The target is the DNA-binding protein HupB from Actinomycetes.

Target sequence: MNKADLVAELAEKLDINQADAAAAIEGTLDIIVRSVAQGKSVTIMGFGTFESRERAPRTARNPHTGDPIEVPATRSPAFRPGNYFRAVVKDGREDDGGISVRRSSSHTGFDA

Starting minibinder sequence: SNHEFSDRTTRRLAGAITAILAALMMLLDAKENGRTSEIEPIKRALRAALDERERIIREDLES

The two are predicted to dock like this:
């Protein structure tokens, strides 16, 4: 499943046009990327937390020459799944009638 | 360029996205529970939140 498939499924499930579904999905992803790039984290209750992590410097090999190259410390994005998401995947609840992140009992979504 | 938003614009966009997501979650809940009378008002709220997002982006690009 790619982004276009996700957009089409959301649009069908909610009976909204694909342009609006795409804007919602793309807008959410864009804000997550921008926020994490600024060193902020984004928490979606019942789903998980998007954040940046420091990666230690290391030595790698040039694939053409085999020579060592120094890779400096970097930051990379990471996702920490929430307890509900982990439990649903562990239990294999694919047949629970679409029980999803909204069963985390929050109507507010994530913070602004 | 257009991928670099200020902190203020980023906070405004996060607020608009929160409203979009809230409307989507309400729409899913209404559909799953057969509350069909709520669907059109929720779709109007979704439209308003999407329009707000577009306005915030447009204002940032014009600044």
């Amino acid at each position: 499943m790619n982004k276009a498939d996700l957009v089409a499924e959301l649009a069908e499930k909610l009976d909204i046009n694909q342009a609006d579904a795409a804007a919602a999905i793309e807008g959410t992803l864009d804000i997550i990327v921008r926020s994490v790039a600024q060193g902020k984290s984004v928490t979606i209750m019942g789903f998980g937390t998007f954040e940046s992590r420091e990666r230690a410097p290391r030595t790698a090999r040039n694939p053409h020459t085999g020579d060592p190259i120094e890779v400096p410390a970097t930051r990379s994005p990471a996702f920490r799944p929430g307890n509900y998401f982990r439990a649903v995947v562990k239990d294999g609840r694919e047949d629970d009638g679409g029980i999803s992140v909204r069963r985390s009992s929050s109507h507010t979504g994530f913070d602004a | 360029s257009n991928h670099e938003f200020s902190d203020r614009t980023t906070r405004r966009l996060a607020g608009a996205i929160t409203a979009i997501l809230a409307a989507l979650m309400m729409l899913l809940d209404a559909k799953e529970n057969g509350r069909t009378s709520e669907i059109e008002p929720i779709k109007r709220a979704l439209r308003a939140a999407l329009d707000e997002r577009e306005r915030i982006i447009r204002e940032d690009l014009e600044s």

All structures and binding outcomes described here are computed predictions, not laboratory measurements.

## Trial 1: Positions 29 and 53

Changing binder aspartate 29 to threonine and arginine 53 to alanine gives a far poorer predicted binder than the starting design, which remains the baseline, the best design so far. Asp29 has no stable target contact, and Arg53 only grazes target Ala23 and Gly27, yet the variant cannot be placed reliably on HupB. These sparse contacts do not explain the loss.

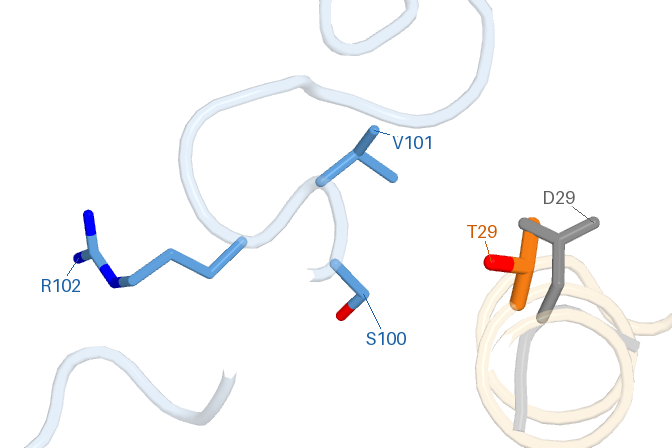
Aspartate 29 to threonine near target Ser100, Val101 and Arg102, with the old side chain gray, the new one orange and target residues blue. In every panel, a dashed line is a polar contact in that particular model; the text counts only contacts that most of the models share.

## Trial 2: Position 31

Changing lysine 31 to glutamate is predicted to diminish binding sharply. Lys31, in the binder's first helix, rests against target Lys13 and Leu14, whereas the variant has no dependable binding arrangement. Glutamate reverses the charge and shortens the hydrocarbon stem available to cover the leucine; either could matter.

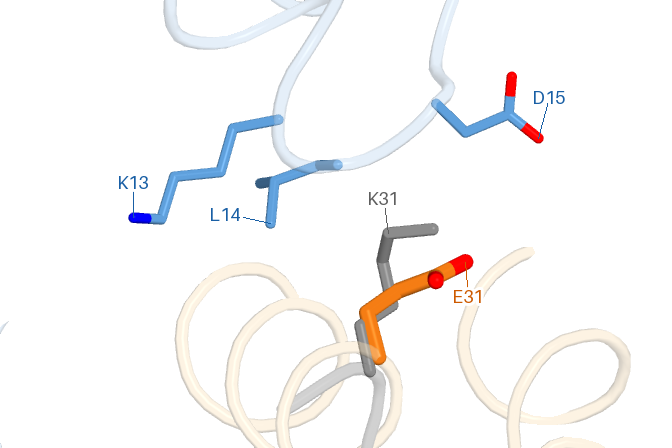
Lysine 31 to glutamate, overlaid on the earlier pose, near target Lys13, Leu14 and Asp15.

## Trial 3: Positions 17 and 46

With isoleucine 17 changed to valine and leucine 46 to phenylalanine, the design outperforms the baseline in silico. Position 17 keeps target Thr28 and trades Gly27 for Ile31. In the binder's second helix, Leu46 reaches only target Ile16, while Phe46 also reaches Asp20 and Ala24, suggesting that the ring covers this surface more fully. Binder Leu21 also settles against target Thr28, and binder Arg53 against target Gly27. Both substitutions carry forward.

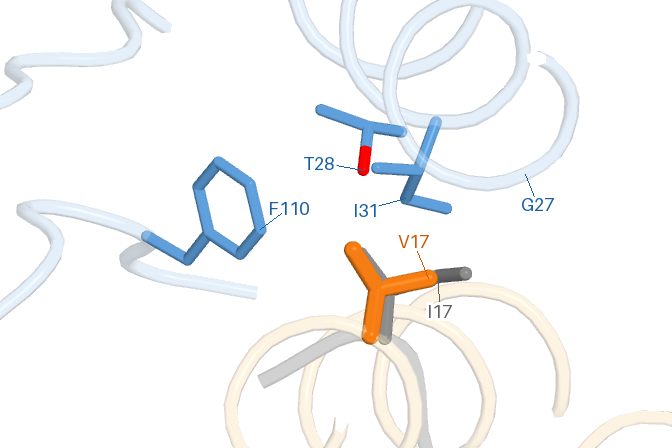
Isoleucine 17 to valine, with target Gly27, Thr28, Ile31 and Phe110.

## Trial 4: Positions 14 and 47

Changing alanine 14 to methionine and arginine 47 to lysine is predicted to boost binding. Ala14 scarcely reaches target Ile31, but the longer methionine lies against both Ile31 and Val42, plausibly burying more nonpolar surface. Lys47 preserves the salt bridge to target Asp20 and adds packing there, while binder Leu50 gains target Ala24. Both substitutions enter the baseline, their separate contributions unknown.

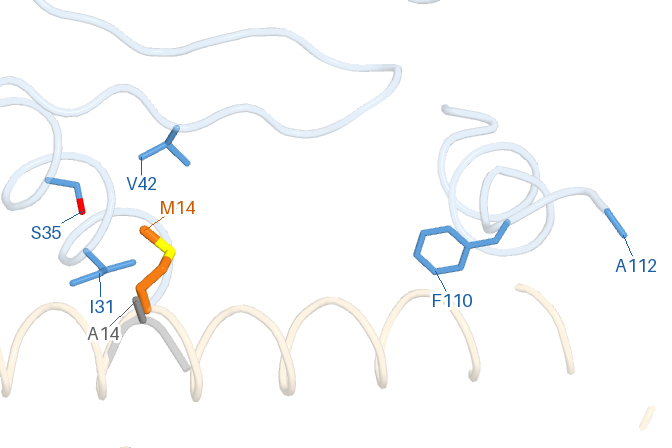
Alanine 14 to methionine, with target residues including Ile31, Ser35 and Val42.

## Trial 5: Position 27

The substitution of leucine 27 to valine comes out far behind in the prediction. Both side chains touch target Leu14, but binder Met14 loses target Val42 and binder Leu28 loses target Lys13, although binder Lys43 gains target Ile16. The shorter, β-branched valine may alter how the first helix sits.

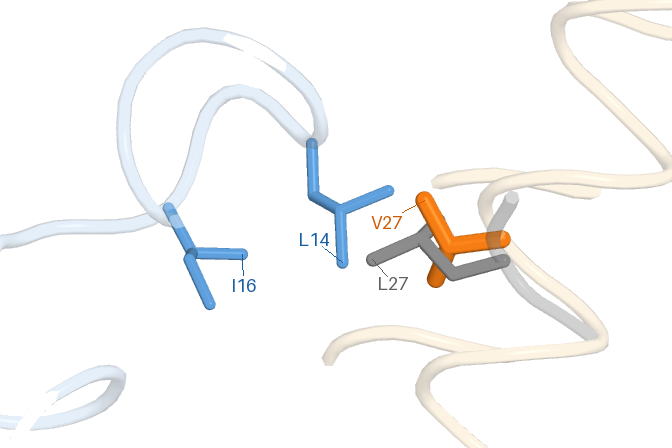
Leucine 27 to valine beside target Leu14 and Ile16.

## Trial 6: Positions 32 and 53

Changing glutamate 32 to alanine and arginine 53 to histidine yields a poorer predicted binder. Position 32 gives up faint contacts with target Lys13 and Gly97, and histidine only brushes target Gly27, where arginine packs. Reduced reach at 53 may contribute, but the two effects are not separated.

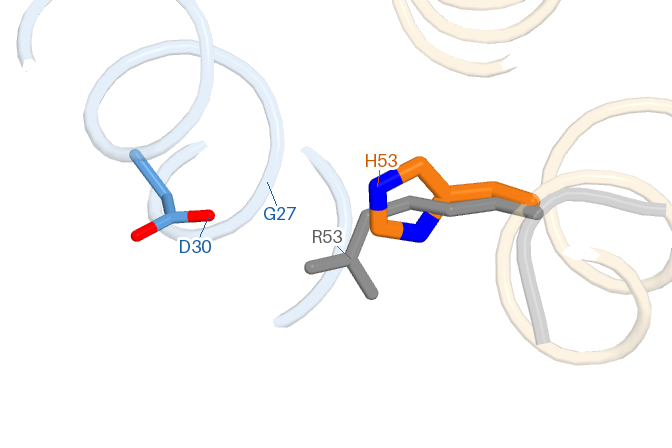
Arginine 53 to histidine near target Gly27 and Asp30.

## Trial 7: Position 53

On its own, arginine 53 to lysine greatly underperforms in silico. Lysine keeps the positive charge and the contact with target Gly27, and binder Asp7 even gains a salt bridge to target Lys40. The contacts leave the loss unexplained, though charge alone seems insufficient here.

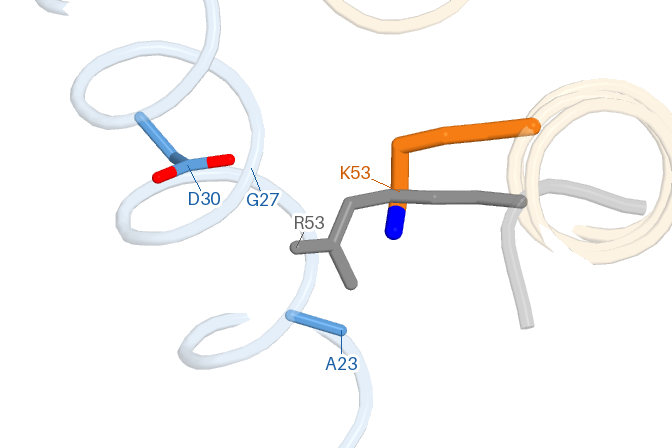
Arginine 53 to lysine, with target Ala23, Gly27 and Asp30.

## Trial 8: Position 29

Changing aspartate 29 to methionine leaves predicted binding essentially unchanged. Neither side chain engages the target steadily, so the added hydrophobic surface probably goes unused. A salt bridge appears between binder Asp7 and target Lys40, but the baseline stands.

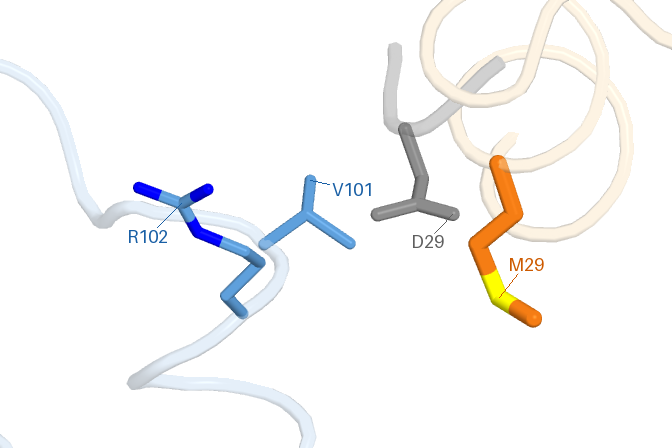
Aspartate 29 to methionine near target Val101 and Arg102.

## Trial 9: Positions 31 and 50

Together, lysine 31 to glutamate and leucine 50 to histidine come out far behind in the prediction. In the baseline, Lys31 covers target Leu14, and Leu50 lies across target Asp20, Ala23 and Ala24; the variant's placement is uncertain. Polar histidine may suit the alanines poorly, but Glu31, already costly alone, could account for the result.

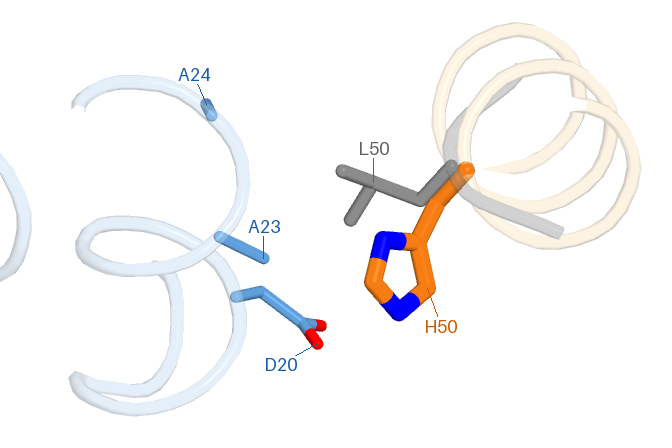
Leucine 50 to histidine, overlaid on the earlier pose, with target Asp20, Ala23 and Ala24.

## Trial 10: Position 46

Changing phenylalanine 46 to leucine is predicted to diminish binding. Leucine holds target Ile16 but loses Asp20 and Ala24, and a new contact from binder Lys43 to target Ile16 does not compensate. This reversal isolates one substitution from trial 3 and supports the inference that the ring's broader coverage helps.

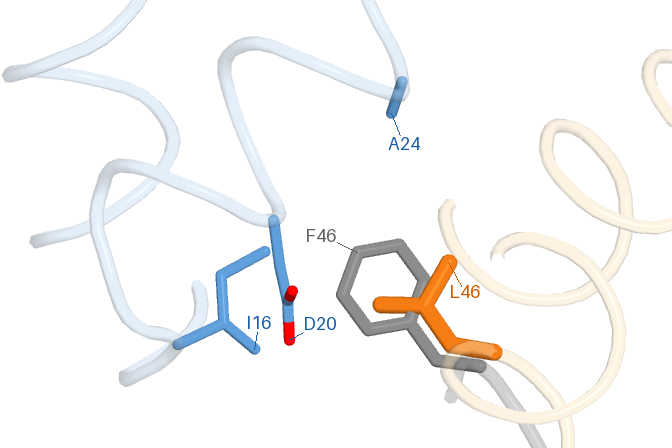
Phenylalanine 46 to leucine beside target Ile16, Asp20 and Ala24.

## Trial 11: Positions 21 and 50

Changing leucine 21 to methionine and leucine 50 to asparagine makes a much poorer predicted binder. Leu21 ordinarily meets target Thr28, and Leu50 the patch around target Ala23 and Ala24, but no reliable complex emerges for the variant. Asparagine may be costly to bury there, since alanine methyl groups offer its amide no hydrogen bonds.

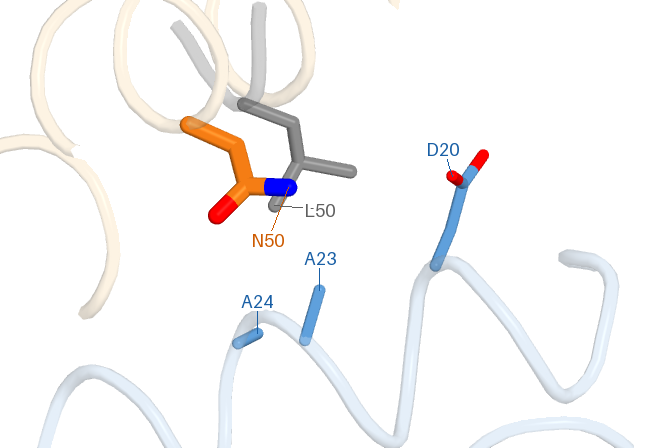
Leucine 50 to asparagine, with target Asp20, Ala23 and Ala24.

## Trial 12: Position 29

The substitution of aspartate 29 to asparagine draws level with the baseline in the prediction and is not retained. Neither residue has a lasting target partner, which suggests that this negative charge is dispensable.

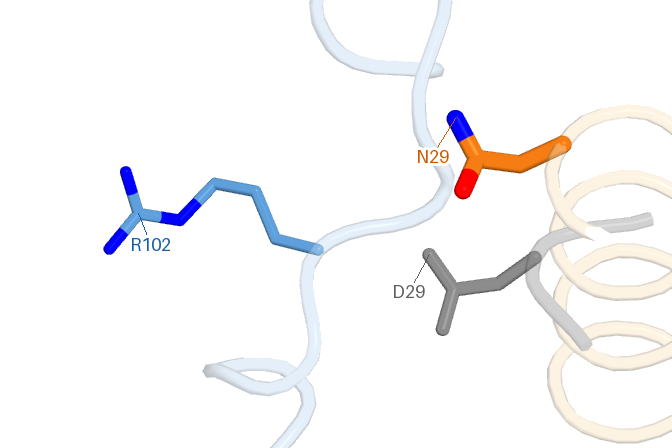
Aspartate 29 to asparagine near target Arg102.

## Trial 13: Positions 47 and 55

With lysine 47 changed to glutamate and arginine 55 to glutamate, the design underperforms in silico by a wide margin. The salt bridge from position 47 to target Asp20 gives way to two negative charges close together. Position 55 has no stable target contact in either form, so repulsion at 47 is the likelier cause, although it is not tested alone.

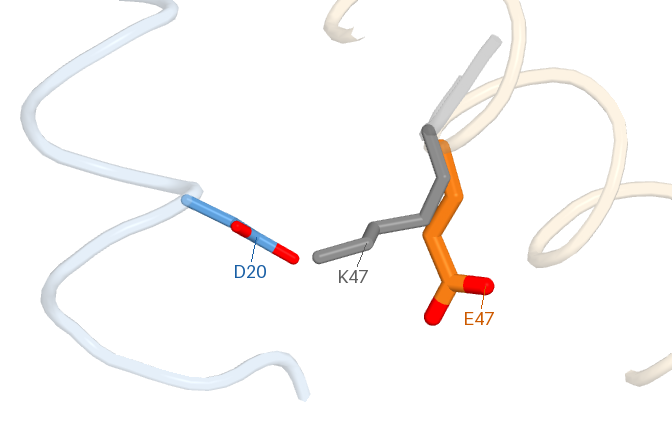
Lysine 47 to glutamate beside target Asp20.

## Trial 14: Positions 46 and 50

Changing phenylalanine 46 to valine and leucine 50 to phenylalanine is predicted to diminish binding greatly. The original residues, one helical turn apart, share target Asp20 and Ala24; the variant finds no convincing fit. Valine may leave a gap while the relocated ring crowds the target helix.

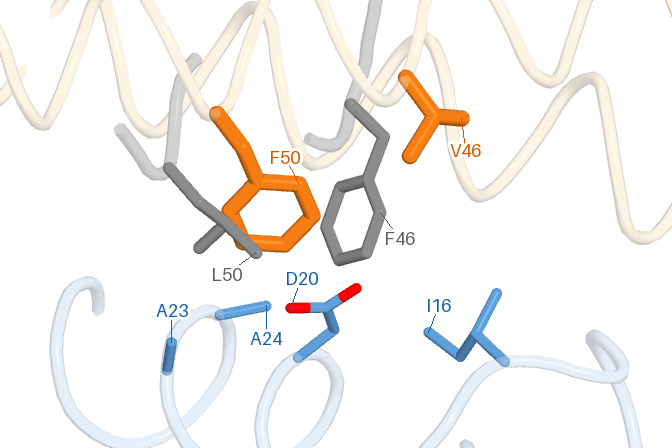
Leucine 50 to phenylalanine and phenylalanine 46 to valine, with target Ile16, Asp20, Ala23 and Ala24.

## Trial 15: Positions 21 and 32

Changing leucine 21 to methionine and glutamate 32 to asparagine gives a comparable predicted binder, so the baseline stays. Methionine maintains the packing against target Thr28, and Asn32 sheds only marginal contacts. This apparent tolerance of Met21 points toward Asn50 as the problem in trial 11.

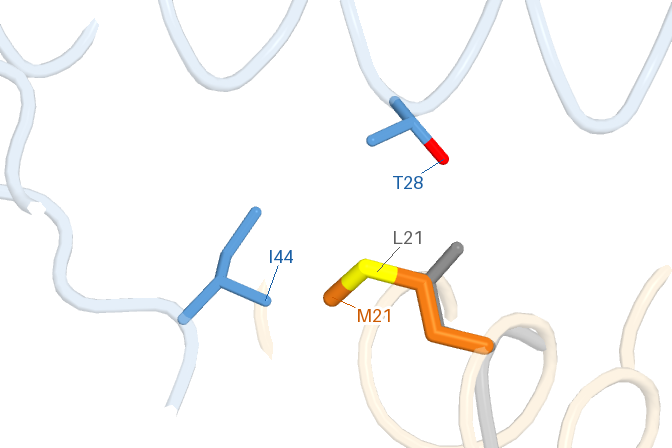
Leucine 21 to methionine near target Thr28 and Ile44.

## Trial 16: Positions 24 and 43

The combination of leucine 24 to aspartate and lysine 43 to arginine falls far behind in the prediction. In the baseline, Leu24 meets target Leu14, while Lys43 forms a salt bridge with target Asp15 and a hydrogen bond to its backbone. The variant has no trustworthy placement. Burying a carboxylate against leucine is probably unfavorable, though arginine could also disturb the polar contacts.

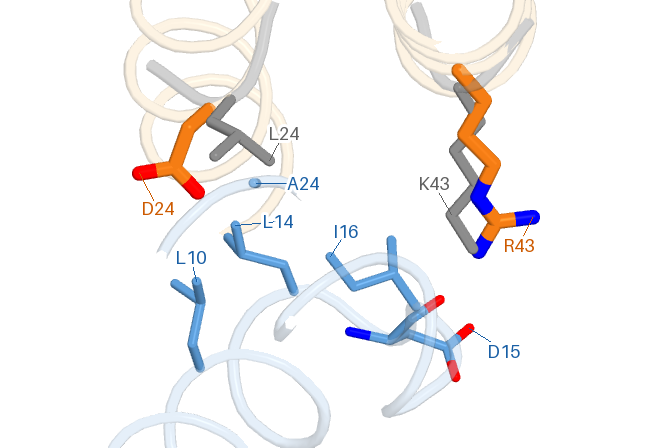
Leucine 24 to aspartate and lysine 43 to arginine, overlaid on the earlier pose, with target residues including Leu14, Asp15 and Ile16.

## Trial 17: Position 13

Changing leucine 13 to valine produces a better predicted binder, which becomes the baseline. Valine keeps the contact with target Ile31. Binder Phe5 now also reaches that isoleucine, and binder Asp7 forms a salt bridge with target Lys40. The smaller side chain may let its neighbors settle closer; the bridge alone is a weak explanation, since it appears without a gain in trials 7 and 8.

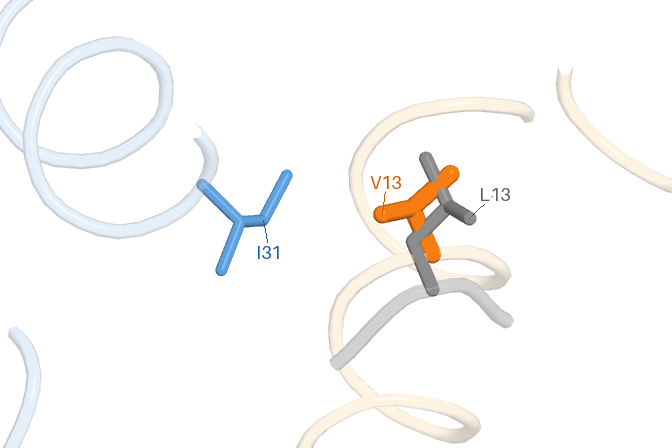
Leucine 13 to valine beside target Ile31.

## Trial 18: Positions 17 and 32

With valine 17 changed to isoleucine and glutamate 32 to glutamine, the design underperforms heavily in silico. Val17 sits against target Thr28 and Ile31, and Glu32 only skims target Lys13; the variant cannot be positioned with confidence. The extra carbon at 17 may crowd the remodeled interface, but the starting design accommodates isoleucine, so this explanation is tentative.

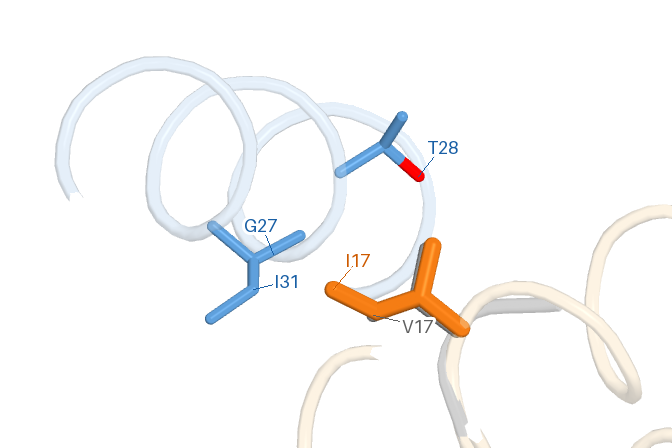
Valine 17 to isoleucine, overlaid on the earlier pose, with target Gly27, Thr28 and Ile31.

## Trial 19: Positions 29 and 32

Changing aspartate 29 to asparagine and glutamate 32 to arginine makes little difference to predicted binding, and neither is kept. Position 29 loses a glancing contact with target Arg102, while position 32 trades one with target Lys13 for one with Asp96. Both positions appear peripheral.

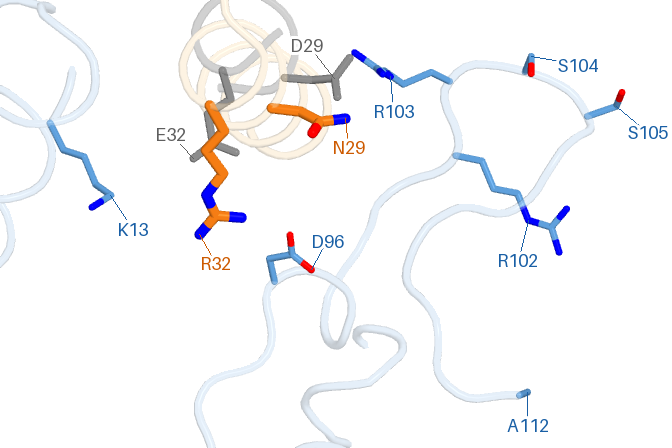
Glutamate 32 to arginine and aspartate 29 to asparagine, with target residues including Lys13, Asp96 and Arg102.

## The resulting design

The best design overall comes from trial 17. It carries Val13, Met14, Val17, Phe46 and Lys47 and is a far better predicted binder than the starting design, with a confidently modeled interface.

Final sequence: SNHEFSDRTTRRVMGAVTAILAALMMLLDAKENGRTSEIEPIKRAFKAALDERERIIREDLES

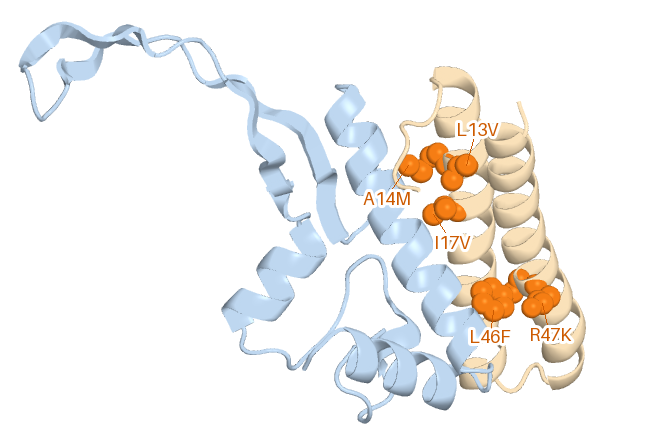
The final complex, with the target pale blue, the binder pale orange and side chains that differ from the start as orange spheres.

## What the predictions favor

On the binder's first helix, the predictions favor a hydrophobic face with closely matched side-chain sizes. Compact Val13 and Val17 and the longer Met14 surround target Ile31, although only Val13 is tested alone. Leucine or methionine at 21 meets target Thr28, while Leu24, Leu27, Leu28 and Lys31 gather around target Leu14.

On the second helix, they favor an aromatic ring at 46 and leucine at 50, together covering target Ile16, Asp20, Ala23 and Ala24. Binder lysines 43 and 47 complement target Asp15 and Asp20, and arginine is preferred at 53. Binder positions 29 and 32 accept several replacements.

The predictions argue against glutamate at binder position 31, valine at 27, leucine at 46 and lysine at 53. Paired substitutions also suggest, less firmly, avoiding acidic residues at 24 and 47 and polar or bulky ones at 50.